# Antibody substitutions against a Micromonosporaceae WGR domain-containing protein

Target, the WGR domain-containing protein: MGRVEHWFNRSYRAGRRDVYLLRTPTGWQVVGREGGSGGREVTYYFDDEAEARRMVQAMKDAVPAHLGNWALMPQPPGR

Starting Fv, with heavy (HC) and light (LC) chains each numbered sequentially: VH: EVQLLESGGGLVQPGGSLRLSCAASGFTLSSKSMSWVRQAPGKGLEWVSAIRGSAGSTYYADSVKGRFTISRDNSKNTLYLQMNSLRAEDTAVYYCAKQSFVLDYWGQGTLVTVSS VL: DIQMTQSPSSLSASVGDRVTITCRASQSIQFLLNWYQQKPGKAPKLLIYAASKLESGVPSRFSGSGSGTDFTLTISSLQPEDFATYYCQQFDGQFIFTFGQGTKVEIK

Computed backbone of the complex, before any changes:
Amino acid sequence: MGRVEHWFNRSYRAGRRDVYLLRTPTGWQVVGREGGSGGREVTYYFDDEAEARRMVQAMKDAVPAHLGNWALMPQPPGR
Amino acid sequence: EVQLLESGGGLVQPGGSLRLSCAASGFTLSSKSMSWVRQAPGKGLEWVSAIRGSAGSTYYADSVKGRFTISRDNSKNTLYLQMNSLRAEDTAVYYCAKQSFVLDYWGQGTLVTVSS
Amino acid sequence: DIQMTQSPSSLSASVGDRVTITCRASQSIQFLLNWYQQKPGKAPKLLIYAASKLESGVPSRFSGSGSGTDFTLTISSLQPEDFATYYCQQFDGQFIFTFGQGTKVEIK
């Protein structure tokens, strides 16, 4: 029930892309966001981590080359 | 190695019922989504139904909704398709497949013929 | 439901020809289109996934392109073993799939 990974393509405004990998009670989700906060989102559901990670890579690979400068974002600080 | 083996096809009259089986080996069926895809003779592929591995949610094409039921028996590692109120247009080879965002493993198919 | 329309329904080509098959979705499916090959009497085989990614063991003469609503499968140099029917299939983020009607490729 939470974010496992967050990828950010280090582009801003309309060029911004984010990919999130989330664990849920029934499996996994991958969320792609275009354009940052309030931007268009798409969500895919998977039963296992391996297939979800295959989708993460497919989303990252689907952007134009000049938008493919991906970074793995740090997780929020724990307590 | 992933293997899928369908069985239970045959000749049935309109309005009849039939249950198809798909025995899976090389993976735990309850952990993977599975689907049925059919192909009428000389026609294209039609996705019929799916069941999610961990969640157990089921999905159906409009053409079969209310008549077909997908299920599984995890102790036998076997997927089922219960087909009720069969019609002539349900005549097809029925494949089971392992489903993610692709259909990467398919069985050999089993023929269902609905005819008087 | 999203409808998938393939073109052409069939084609004939010679060994060595470049063959192009198109698939159009009734609404945007981004990059989530897969291509399958089916030979007579056999189950379909995955060729291309996520519009352009080649499945393991598939010859490099097969390629895919497109996004949104318009997608293309290309065979750069047709071989005798490529006689088959080709299907596109969409996955729009849910567990419901839709196939195109198929394109039969005949070798002359």

All structures and binding outcomes here are computed, and none has been measured.

## CDR-H3, CDR-H2 and the light-chain loops

The first candidate, HC F101->L + LC K53->Y + LC D92->F, is expected to enhance affinity. HC F101 lies against target R54 and M55, whereas the smaller leucine meets F46. LC 53 trades a salt bridge to target D61 for a hydrogen bond and ring contact, staying against A58. LC D92 only grazes target Y44, but F92 hydrogen-bonds to it through its backbone.

Nearby, LC F91 gains target M55 and LC Q94 gains Y44, while HC S100 loses its hydrogen bond to E51. The credit cannot be divided, and all three substitutions enter the working design.

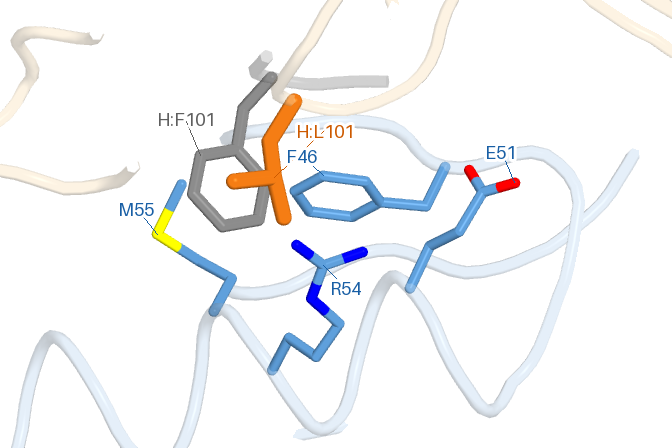
HC F101->L beside target F46, E51, R54 and M55, with the old side chain gray, the new one orange and target residues blue. Here and below, any dashes link polar atoms that lie close in one sampled model; the text follows the consensus of the predictions, so the two can differ.

With HC S54->R + HC Q99->I, predicted binding improves over that design. Like the serine, HC R54 rests against target T26, and HC 99 remains marginal to target D47. The contacts do not explain the gain, but both substitutions are carried forward.

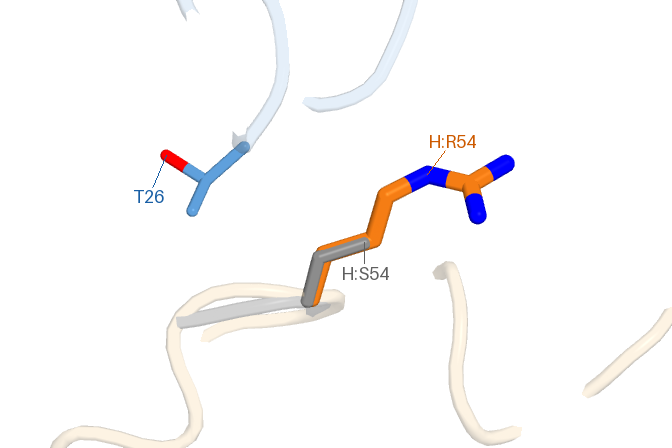
HC S54->R beside target T26.

## The target helix and the strand beside it

HC R52->S + LC F31->L is much less likely to bind, by the model. HC R52, initially salt-bridged to target D47, lies against Y45 in the working design, and serine makes no lasting contact. LC F31 covers target M55, A58, M59 and A62, while leucine reaches only the alanines. Both changes shrink the contact surface, so either could be responsible.

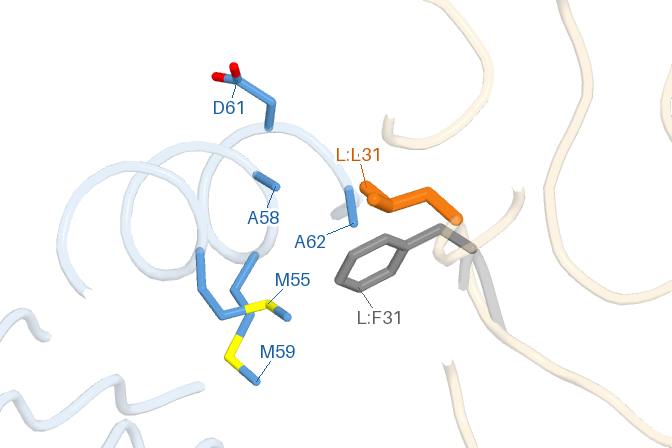
LC F31->L beside target M55, A58, M59, D61 and A62.

HC R52->I + LC Y49->T + LC Y53->M is expected to reduce affinity sharply. The model cannot place this antibody reliably, so only the old contacts can be read: HC R52 with target Y45, framework residue LC Y49 with R54, and LC Y53 with A58 and D61. Each replacement gives up a flat group suited to lying across a protein surface.

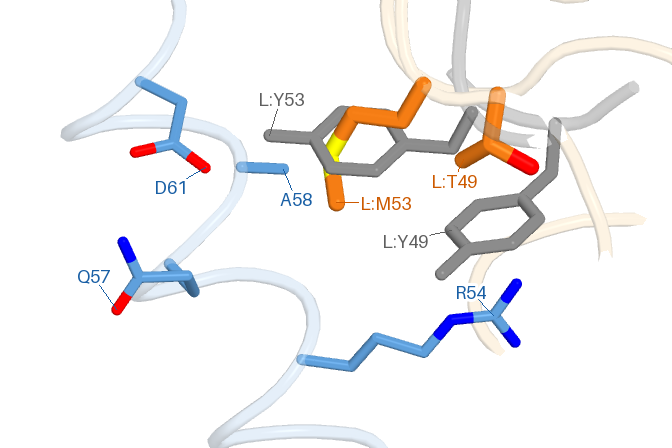
LC Y53->M and LC Y49->T beside target R54, Q57, A58 and D61.

For LC L32->W + LC A50->E + LC E55->Y, predicted binding falls steeply and the complex is uncertain. In the working design, LC L32 sits against target Y44 and M55, while LC A50 and LC E55 only brush A58 and R54, respectively. All three replacements are larger, so crowding is a plausible cause.

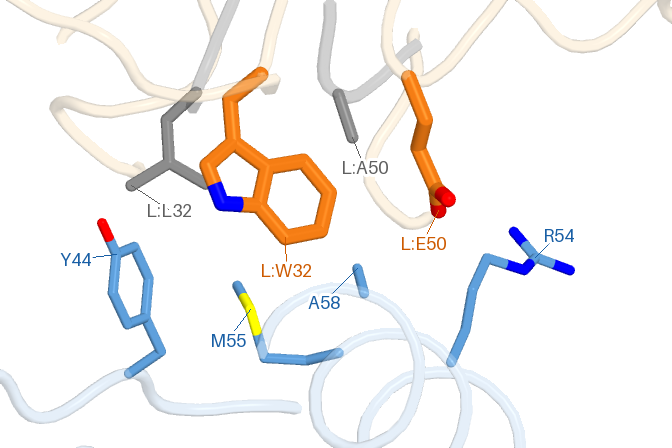
LC L32->W and LC A50->E beside target Y44, R54, M55 and A58.

The model finds HC A55->T + LC Q94->M far less likely to bind and offers no dependable arrangement. HC A55 normally touches target T26. LC Q94 lies along target Y44 and Y45 and hydrogen-bonds to the Y45 backbone. Methionine has a similar length but lacks the amide, which may matter at a strand's exposed edge.

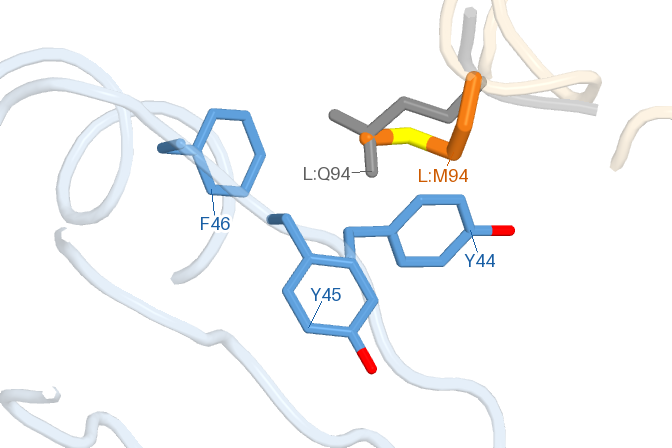
LC Q94->M beside target Y44, Y45 and F46.

LC Q30->D leaves predicted binding essentially unchanged. The glutamine skims target V42, and the aspartate forms a salt bridge with target R40. An exposed ion pair often gains little over its interactions with water, which may be the case here. The working design keeps Q30.

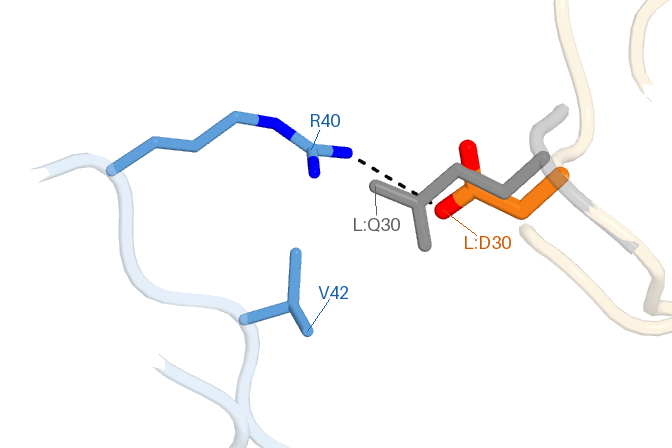
LC Q30->D beside target R40 and V42.

HC L101->F + LC F92->D, which restores two starting residues, greatly reduces predicted binding. HC F101 keeps the leucine's contacts with target F46 and M55 and adds R54, while HC R54 gains a hydrogen bond to the target D47 backbone. However, LC 92 loses its backbone bond to target Y44, LC F91 leaves M55, and LC Q94 loses both its Y44 contact and its bond to Y45.

These losses suggest that LC F92 helps seat CDR-L3 against the strand, although the two substitutions are not separated.

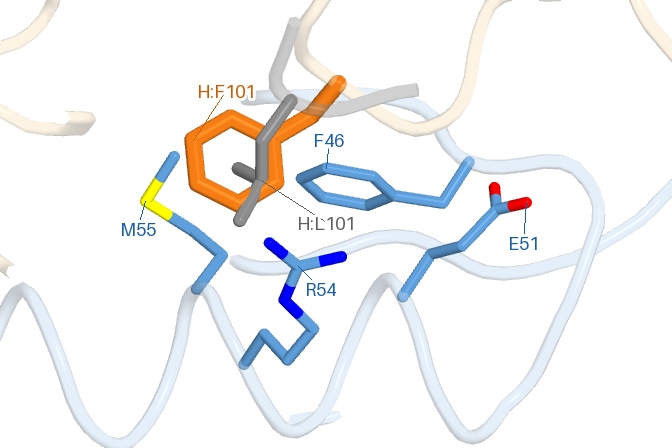
HC L101->F beside target F46, E51, R54 and M55.

## The light chain at target R54, D61 and Y45

HC S31->M + LC Y49->L is expected to reduce affinity. HC 31 stays peripheral to target D47, while leucine at LC 49 retains only a trace of the tyrosine's contact with target R54. A new hydrogen bond from HC R54 to the target P25 backbone apparently does not compensate.

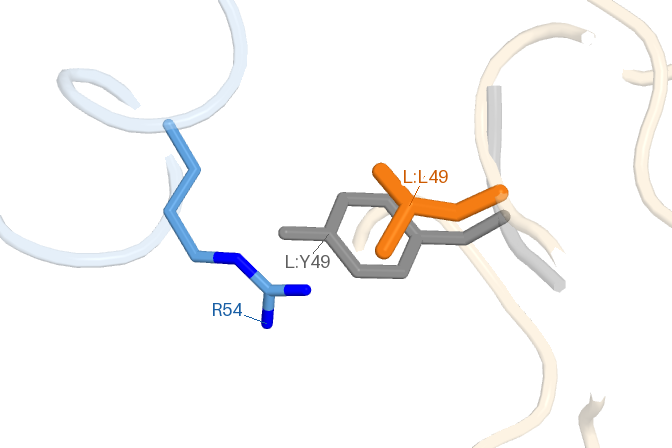
LC Y49->L beside target R54.

On its own, LC Y49->Q also lowers predicted binding, and again the contact with target R54 fades. Neither a polar nor an aliphatic replacement preserves it, which suggests that the arginine favors a broad aromatic face, perhaps through a cation–π interaction.

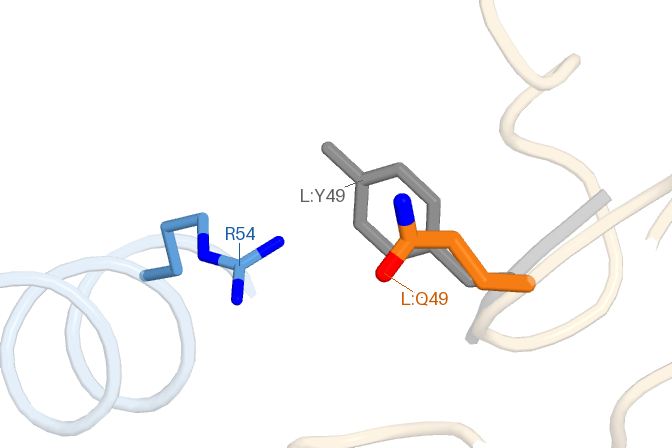
LC Y49->Q beside target R54.

LC Y53->V + LC Q94->L makes binding much less likely in the model, which settles on no reliable complex. Valine cannot reproduce the hydrogen bond from LC Y53 to target D61, nor leucine that from LC Q94 to the Y45 backbone. This echoes the methionine candidates at both positions, though none isolates either residue.

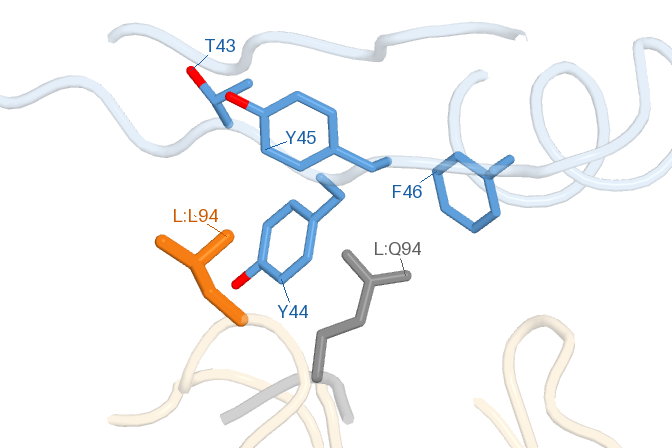
LC Q94->L beside target T43, Y44, Y45 and F46.

## Around target Y45, D47 and E51

A large drop in affinity is expected for HC S33->Y + HC L101->Y, and its placement is uncertain. HC S33 hydrogen-bonds to target D47 through both backbone and side chain, a close approach that may leave no room for a ring. Tyrosine at HC 101 also brings bulk and a hydroxyl to where leucine meets the nonpolar target F46 and M55.

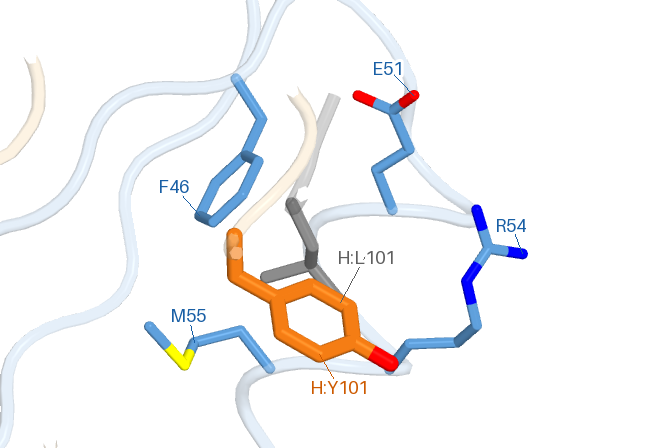
HC L101->Y beside target F46, E51, R54 and M55.

HC R52->F + HC S100->T + LC F92->G strongly reduces predicted binding, leaving no trustworthy geometry to inspect. The original residues engage target Y45, E51 and Y44, respectively. Threonine adds a branch near target E51, and glycine may loosen CDR-L3, but the cause is unresolved.

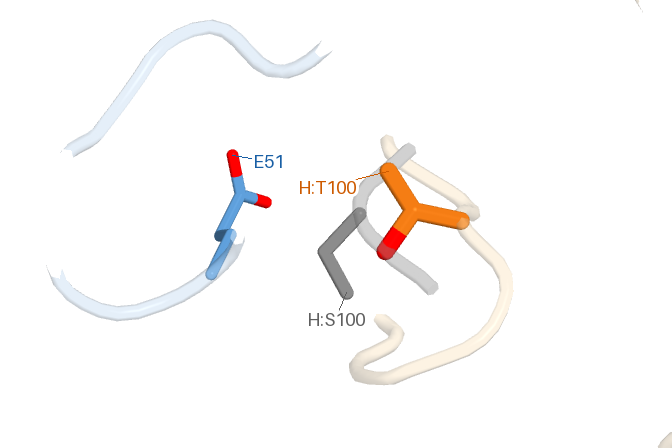
HC S100->T beside target E51.

By the model, LC F92->Y + LC F95->I is far less likely to bind. LC Y92 preserves the backbone bond to target Y44, but LC I95 loses the phenylalanine's contact with Y45. HC R52 also leaves target Y45, while HC K32 gains contact with D48. Uncovering Y45 is the likeliest explanation, though the added hydroxyl could contribute.

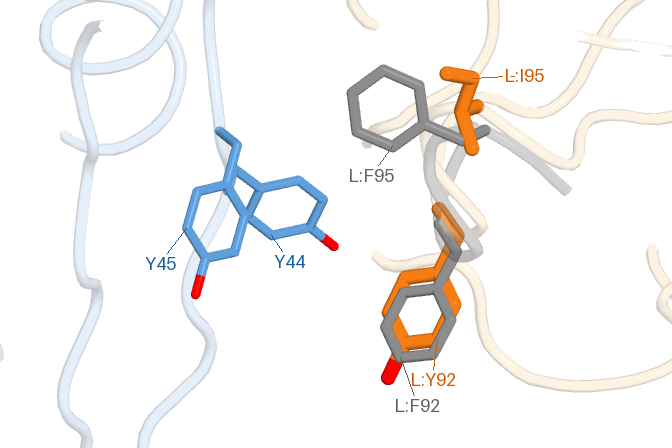
LC F92->Y and LC F95->I beside target Y44 and Y45.

Predicted binding stays about level with HC S31->T + HC K32->R. HC 31 still hardly reaches target D47. HC R32 keeps the lysine's salt bridge to target D48 and adds contact with D47, suggesting that either positive residue serves. Neither substitution is carried forward.

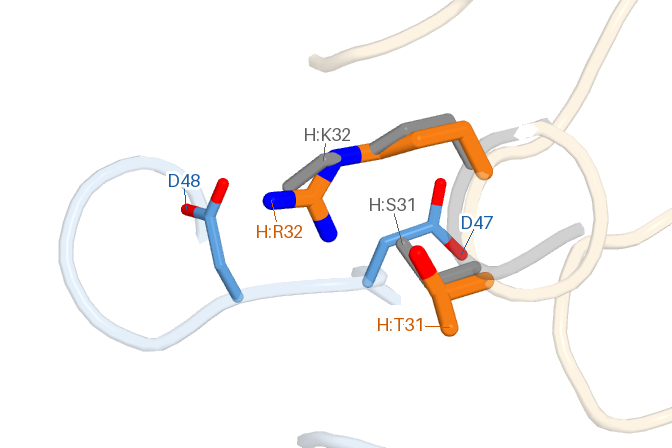
HC K32->R and HC S31->T beside target D47 and D48.

HC V102->G is expected to enhance affinity and joins the working design. Neither residue makes sustained contact with the target, yet HC S100 regains its hydrogen bond to target E51 and HC L101 now touches E51 too, while LC F91 loses M55. The effect is probably indirect, with glycine letting CDR-H3 settle differently against the helix.

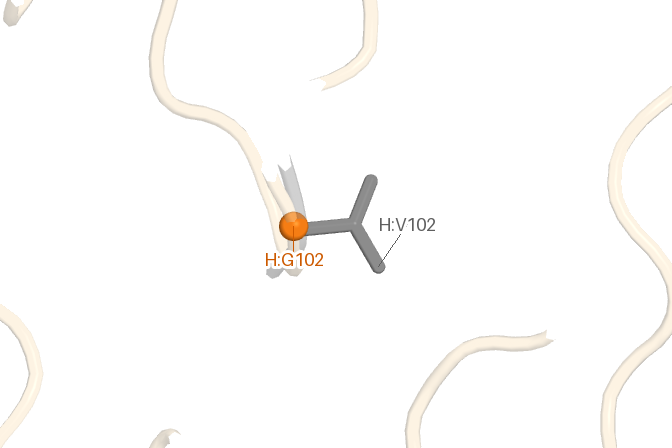
HC V102->G, with no target residue close enough to be drawn.

## The resulting interface

The best design carries HC S54->R + HC Q99->I + HC F101->L + HC V102->G + LC K53->Y + LC D92->F. Its predicted binding is far better than the starting antibody's, and its interface is modelled with confidence.

Final sequence: VH: EVQLLESGGGLVQPGGSLRLSCAASGFTLSSKSMSWVRQAPGKGLEWVSAIRGRAGSTYYADSVKGRFTISRDNSKNTLYLQMNSLRAEDTAVYYCAKISLGLDYWGQGTLVTVSS VL: DIQMTQSPSSLSASVGDRVTITCRASQSIQFLLNWYQQKPGKAPKLLIYAASYLESGVPSRFSGSGSGTDFTLTISSLQPEDFATYYCQQFFGQFIFTFGQGTKVEIK

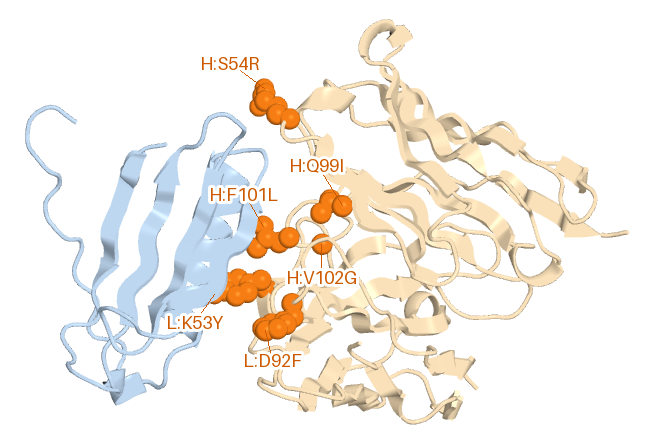
The final complex, with the target pale blue, the antibody pale orange and side chains that differ from the start as orange spheres.

Along the target helix, the predictions favor aromatic side chains: LC F31 over M55, A58, M59 and A62, LC Y49 against R54, and LC Y53 at A58 and D61. Leucines at LC 32 and HC 101 suit the space between helix and strand, with glycine at HC 102. On the strand, target Y44 and Y45 are best served by LC F92, the amide of LC Q94, the ring of LC F95 and the long side chain of HC R52.

Among the target's acidic residues, D48 pairs with lysine or arginine at HC 32, D47 with the small, polar HC S33, and E51 with HC S100 and HC K98. HC R54 and HC A55 cover target T26.

The predictions disfavor removing the rings at LC 31, 49, 53 and 95, replacing HC R52, making LC 94 nonpolar, and adding bulk at HC 33, HC 101 or LC 32. Of these cautions, only the one for LC 49 rests on a single substitution, and the rest are inferred from combinations.